The target is a bacterial beta-lactamase hydrolase-like protein phosphatase-like domain-containing protein.

Target sequence: MLNEQQINDQITIGGKPDANEIQNLKQRGFRTIVNLLTPDEPGYAGEEREVEDAGLTYASVPVSPDLLDDIAVARFTGAITSSDGPVAVHCKGGGRAGIMTLLHLAVNSGWTLQHALDEGEKMGVKIGPDSPYRAFFEDYMRRHSAGER

Starting binder: QMSRKEKLQEEILELLFRWPKEFKGDPEDQKAYKKLWGKFGRYVREMSEEELEELKREVLELYERSRRRQAQ

Every structure and effect described here is computed, and none has been confirmed by experiment.

## Trial 1: Trp37, Gly41 and Arg45

Putting asparagine in place of the binder's Trp37, arginine in place of Gly41 and aspartate in place of Arg45 is predicted to weaken binding greatly. In the starting design, which remains the reference, Trp37 lies across the target's Ala74, Thr77, Gly78 and Thr81. Gly41 makes a backbone hydrogen bond to target Arg75, and Arg45 forms a salt bridge with target Asp69. The variant cannot be placed reliably on the target; lost packing, crowding and charge reversal could all contribute.

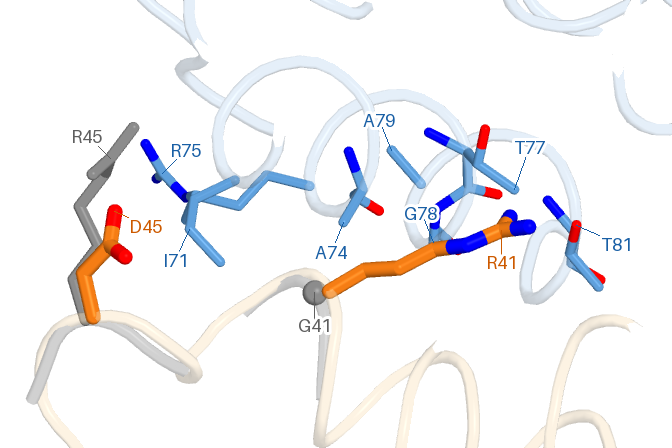
Arginine in place of Gly41 and aspartate in place of Arg45, overlaid on the reference pose, with old side chains gray, new ones orange and target residues, including Ile71, Arg75 and Gly78, blue. In every panel, a dashed line is a polar contact in that particular model; a bond that most other predictions lack is treated as absent in the text.

## Trial 2: Phe17, Lys21 and Arg45

With leucine in place of Phe17, arginine in place of Lys21 and leucine in place of Arg45, predicted affinity is far lower. In the reference, Phe17 rests against target Val107, which Lys21 only grazes. The variant has no dependable bound structure, but leucine offers less surface than phenylalanine and cannot keep Arg45's salt bridge.

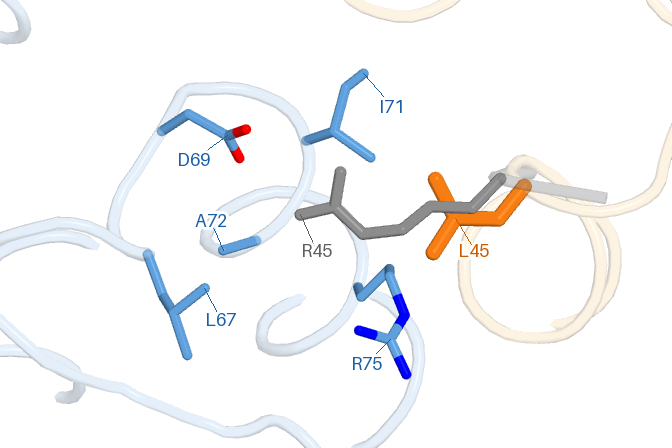
Leucine in place of Arg45, near target Asp69, Ile71 and Arg75.

## Trial 3: Phe17 and Lys34

Leucine in place of Phe17 and glutamate in place of Lys34 make a much poorer predicted binder. The original residues contact the target's Val107 and Thr81, respectively. Placement becomes uncertain even with Arg45 intact, suggesting that its salt bridge is not enough alone.

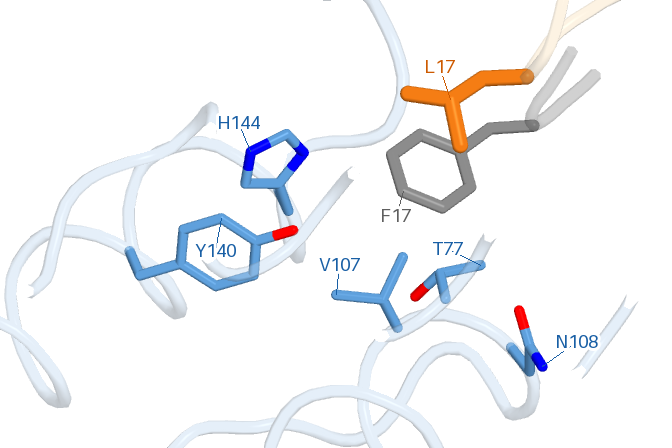
Leucine in place of Phe17, near target Thr77 and Val107.

## Trial 4: Phe40, Gly41 and Val44

Methionine in place of Phe40, alanine in place of Gly41 and alanine in place of Val44 are together expected to help. Ala41 keeps the backbone hydrogen bond to target Arg75 and adds packing against target Gly78 and Ala79. A methyl group plausibly suits these small neighbors, and alanine favors a helix more than glycine does.

Other contacts shrink. Met40 only brushes target Arg75, whereas Phe40 sat against target Ala74. Ala44 keeps target Arg75 but loses target Ile71, and Arg45 stops packing against target Arg75. No mutation can be credited alone, and all three enter the new reference.

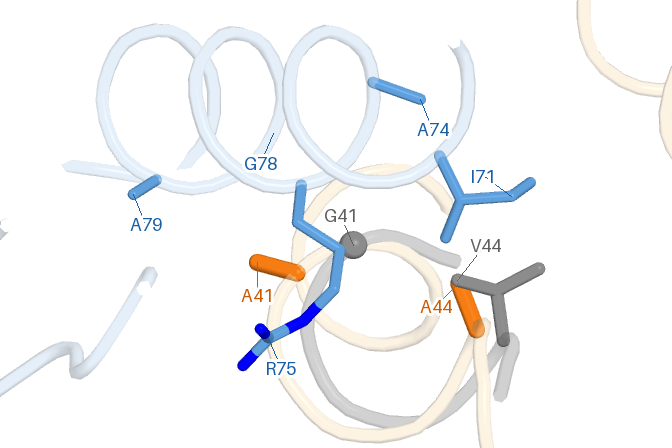
Alanine in place of both Gly41 and Val44, near target Ile71, Arg75, Gly78 and Ala79.

## Trial 5: Met40 and Arg45

Phenylalanine in place of Met40, paired with glutamate in place of Arg45, is expected to hurt badly. No convincing complex emerges. Since the starting design accommodates Phe40, suspicion falls on glutamate, which would face target Asp69 with a like charge.

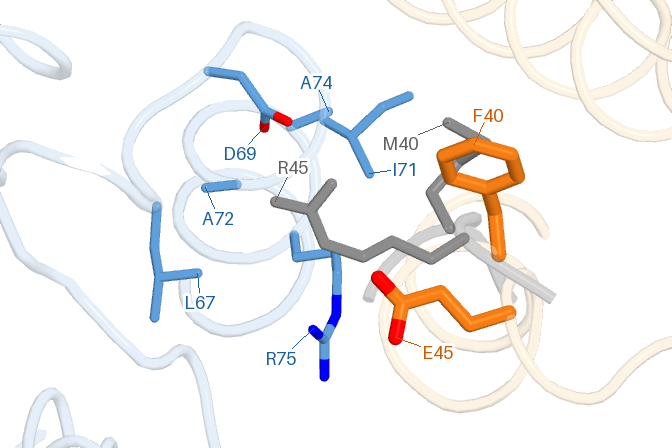
Glutamate in place of Arg45 and phenylalanine in place of Met40, near target Asp69, Ala74 and Arg75.

## Trial 6: Glu14, Phe17 and Lys34

Glutamine in place of Glu14, leucine in place of Phe17 and glutamate in place of Lys34 leave predicted affinity much lower. In the reference, Glu14 skims target Arg149, Phe17 meets target Val107, and Lys34 lies against target Ser82 while hydrogen bonding to the backbone of target Ser83. Glutamate cannot donate that bond, though the variant's position is too uncertain to show what is lost.

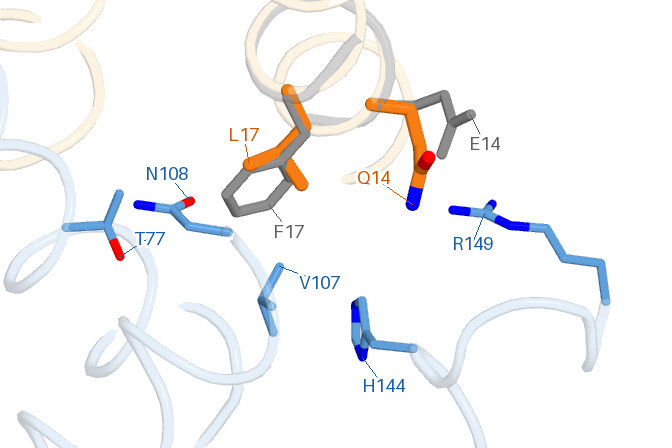
Leucine in place of Phe17 and glutamine in place of Glu14, overlaid on the reference pose near target Val107 and Arg149.

## Trial 7: Leu13 and Arg45

The variant with phenylalanine in place of Leu13 and tyrosine in place of Arg45 is a far poorer predicted binder. Yet packing grows: Phe13 keeps target Ala74 and adds target Arg75, Tyr45 covers the target's Ile71 and Arg75, and binder Phe17 and Ala41 gain contacts. The salt bridge to target Asp69 disappears, and the extra packing may be no substitute.

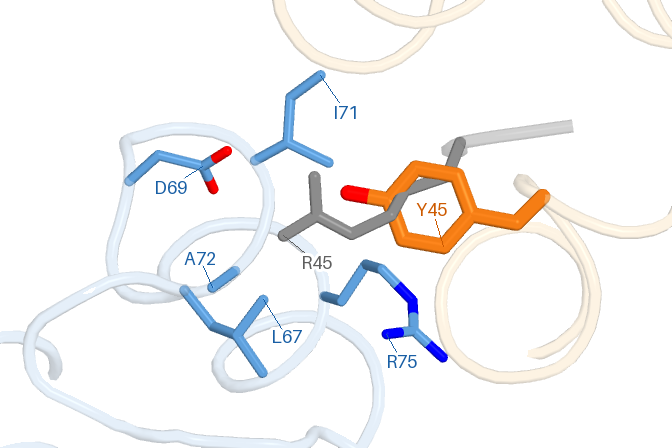
Tyrosine in place of Arg45, near target Asp69, Ile71 and Arg75.

## Trial 8: Gly38, Ala44 and Arg45

Asparagine in place of Gly38, valine in place of Ala44 and tyrosine in place of Arg45 are predicted to weaken binding sharply. Gly38 lightly touches the target's Gly78 and Ser82, perhaps leaving little room for a side chain, while Ala44 rests on target Arg75. The new contacts cannot be read with confidence, but tyrosine again removes the charge that pairs with target Asp69.

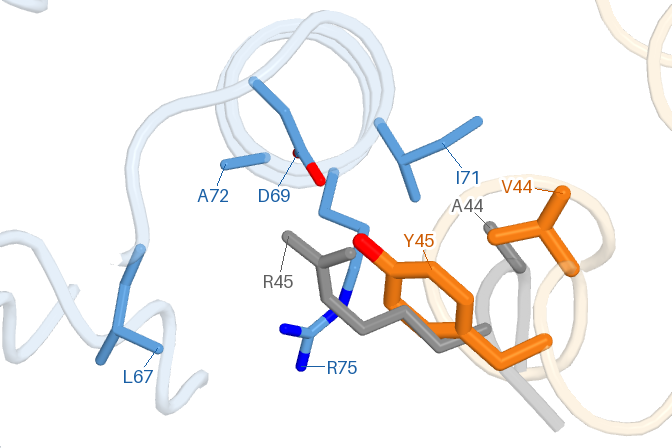
Tyrosine in place of Arg45 and valine in place of Ala44, near target Asp69, Ile71 and Arg75.

## Trial 9: Lys5 and Leu13

With arginine in place of Lys5 and isoleucine in place of Leu13, predicted affinity is higher. Position 5 makes no consistent target contact before or after. Ile13 sits against target Ala74 as leucine did, and binder Phe17 now reaches target Thr77. Isoleucine's different branching may subtly improve the fit, but its effect is not isolated. Both mutations join the reference.

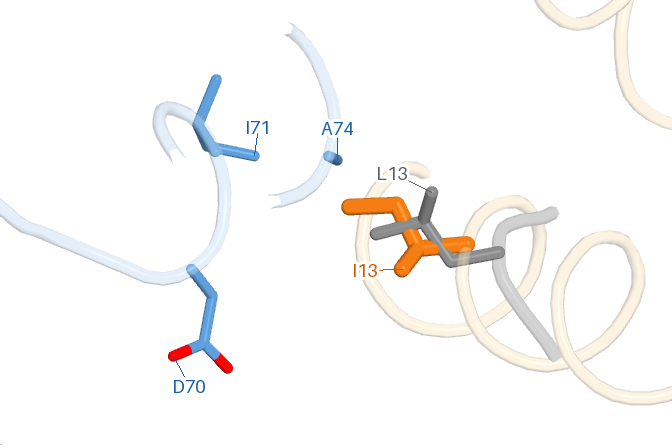
Isoleucine in place of Leu13, near target Asp70, Ile71 and Ala74.

## Trial 10: Lys21 and Ser66

Arginine in place of Lys21 and threonine in place of Ser66 are expected to hurt. Where Lys21 grazes the target's Val107 and Asn108, Arg21 forms a hydrogen bond to that valine's backbone. Position 66, on the binder's third helix, has no lasting target contact either way. The contacts do not explain the decline.

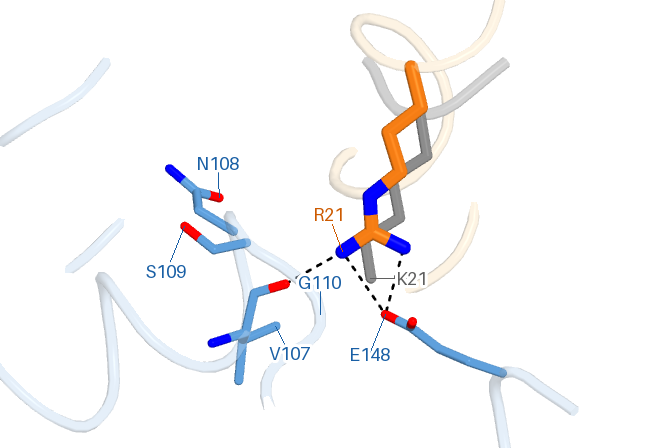
Arginine in place of Lys21, near target Val107 and Asn108.

## Trial 11: Phe17, Arg42 and Arg45

Methionine in place of Phe17, glutamate in place of Arg42 and leucine in place of Arg45 give a much poorer predicted binder. Phe17's packing against the target's Thr77 and Val107 gives way to glancing contacts with its Val107, Tyr140 and His144. Leu45 meets the target's Ile71 and Arg75 but forms no salt bridge. Position 42 loses a faint contact with target Arg75, and Ala44 loses its packing there. Both ends of the interface appear to loosen.

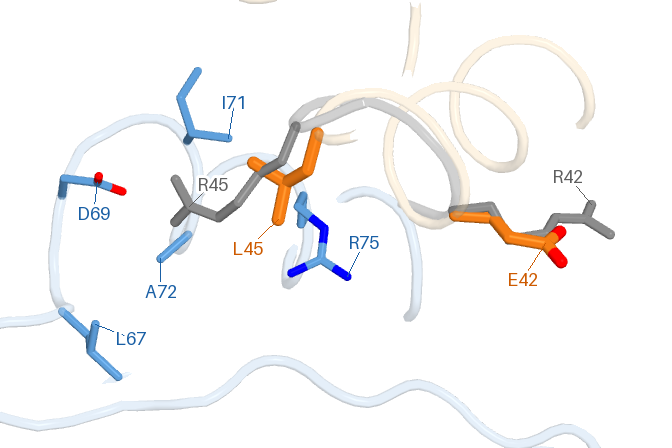
Leucine in place of Arg45 and glutamate in place of Arg42, near target Asp69, Ile71 and Arg75.

## Trial 12: Gln9, Phe17 and Trp37

Phenylalanine in place of Gln9, leucine in place of Phe17 and threonine in place of Trp37 are predicted to weaken binding severely. The variant finds no reliable position. Besides altering a residue that touches target Ile71, it removes two aromatic side chains that meet target Thr77. Threonine is probably too small to cover tryptophan's stretch of target helix.

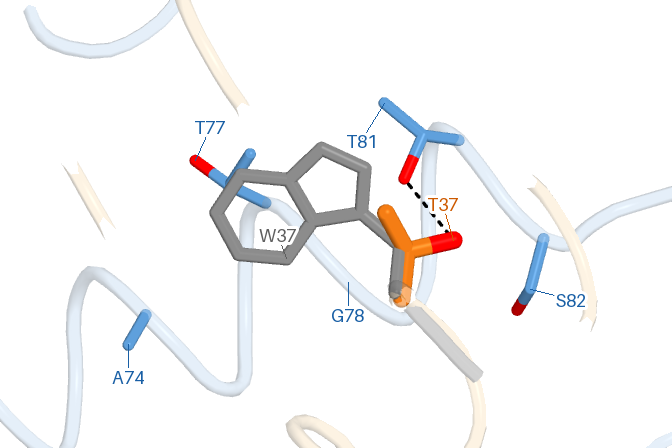
Threonine in place of Trp37, near target Ala74, Thr77, Gly78 and Thr81.

## Trial 13: Phe17 and Arg45

With leucine in place of Phe17 and glutamate in place of Arg45, predicted affinity is far lower. Leu17 retains target Val107 but loses target Thr77. Glutamate might seem attractive, because Arg45 sits near the target's positive Arg75. Glu45 does lie against that arginine, but gives up the target's Asp69 and Ile71, while Ala44 loses its packing. These losses apparently outweigh any relief from repulsion.

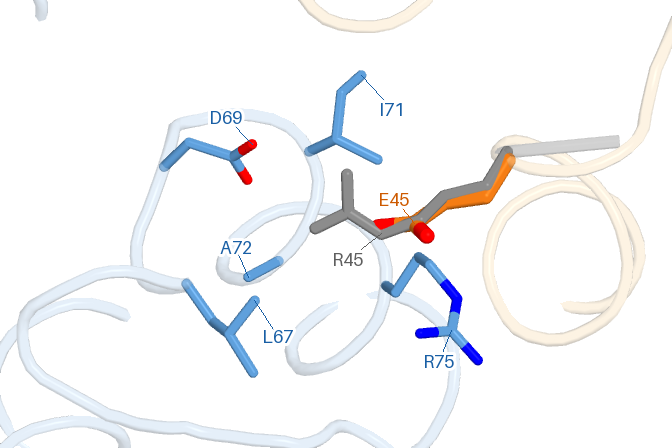
Glutamate in place of Arg45, near target Asp69, Ile71 and Arg75.

## Trial 14: Phe17, Lys34 and Arg45

Combining leucine in place of Phe17, arginine in place of Lys34 and glutamate in place of Arg45 is expected to hurt greatly. Arg34 settles against target Thr81, which Lys34 only brushes in the reference. However, Leu17 again loses target Thr77, Ala44 loses its packing, and Glu45 merely skims the target's Ile71 and Arg75. One firmer contact seems unable to offset this and the missing salt bridge.

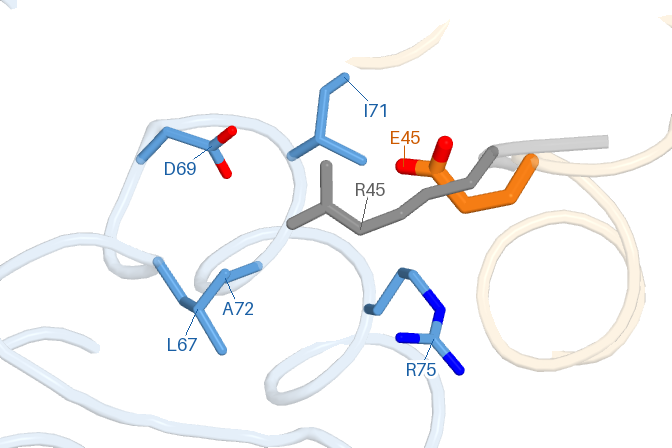
Glutamate in place of Arg45, with target Leu67, Asp69, Ile71 and Arg75.

## Trial 15: Gln9, Ile13 and Tyr33

Arginine in place of Gln9, leucine in place of Ile13 and phenylalanine in place of Tyr33 produce a far poorer predicted binder. The reference residues contact the target's Ile71, Ala74 and Thr81, respectively, while the variant's placement is unresolved. Earlier references tolerate Leu13, so the new charge or the missing tyrosine hydroxyl seems the likelier cause of so large a drop.

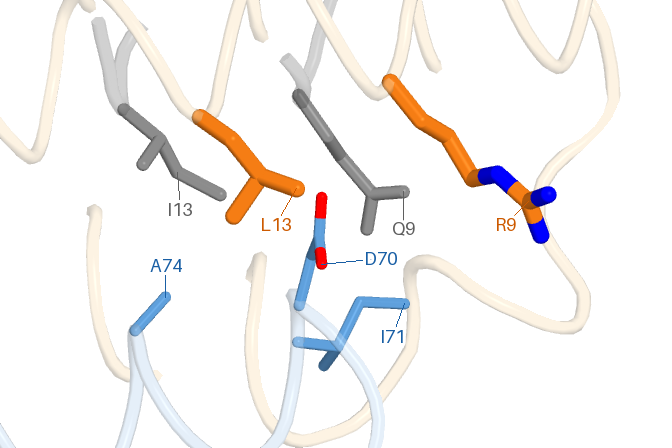
Leucine in place of Ile13 and arginine in place of Gln9, near target Asp70, Ile71 and Ala74.

## Trial 16: Lys21, Asp29 and Ala44

Arginine in place of Lys21, glutamate in place of Asp29 and valine in place of Ala44 are predicted to strengthen binding. Arg21 again replaces light contacts with a hydrogen bond to the backbone of target Val107, and position 29 has no consistent target contact in either form. Val44 keeps alanine's contact with target Arg75. Nearby, Met40 gains packing against target Ala74 and Arg45 against target Arg75, although Tyr33 loses target Thr81 and Ala41 loses target Ala79.

The larger valine may help seat its neighbors, but Val44 and Arg21 each appear in poorer variants too, so credit belongs to the combination. All three mutations are kept.

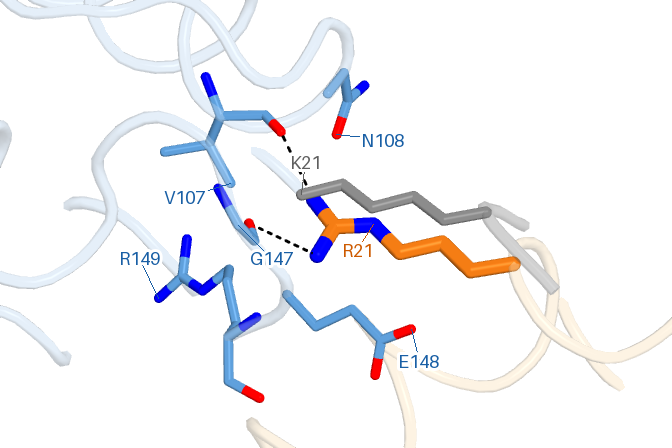
Arginine in place of Lys21, near target Val107, Asn108 and Arg149.

## What the predictions favor

The best design comes from trial 16, and its predicted affinity is far higher than the starting binder's. It carries Arg5, Ile13, Arg21, Glu29, Met40 and Ala41, with position 44 back to valine.

Final binder: QMSRREKLQEEIIELLFRWPREFKGDPEEQKAYKKLWGKMARYVREMSEEELEELKREVLELYERSRRRQAQ

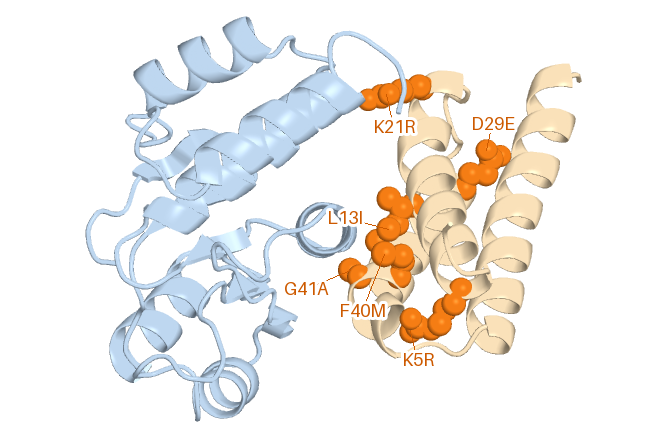
The final complex, with the target pale blue, the binder pale orange and side chains that differ from the start as orange spheres.

The predictions favor two binder helices lying against the target helix that runs from Ile71 to Ser82. Large aromatic side chains suit binder positions 37 and 17: tryptophan covers the target's small Ala74, Thr77, Gly78 and Thr81, while phenylalanine spans its Thr77 and Val107. Position 45 favors arginine, which pairs with target Asp69 and packs along target Ile71 despite the nearby positive charge.

Around these, the favored binder has a small alanine at 41, nonpolar side chains at 13, 40 and 44, glutamine at 9, lysine at 34 and a hydrogen bond donor at 21. The predictions argue against shrinking Phe17 or Trp37, making position 34 acidic, or replacing Arg45 with an acidic or uncharged residue. Those mutations always come with others, so their individual costs are inferred, but every variant carrying one is a much poorer predicted binder.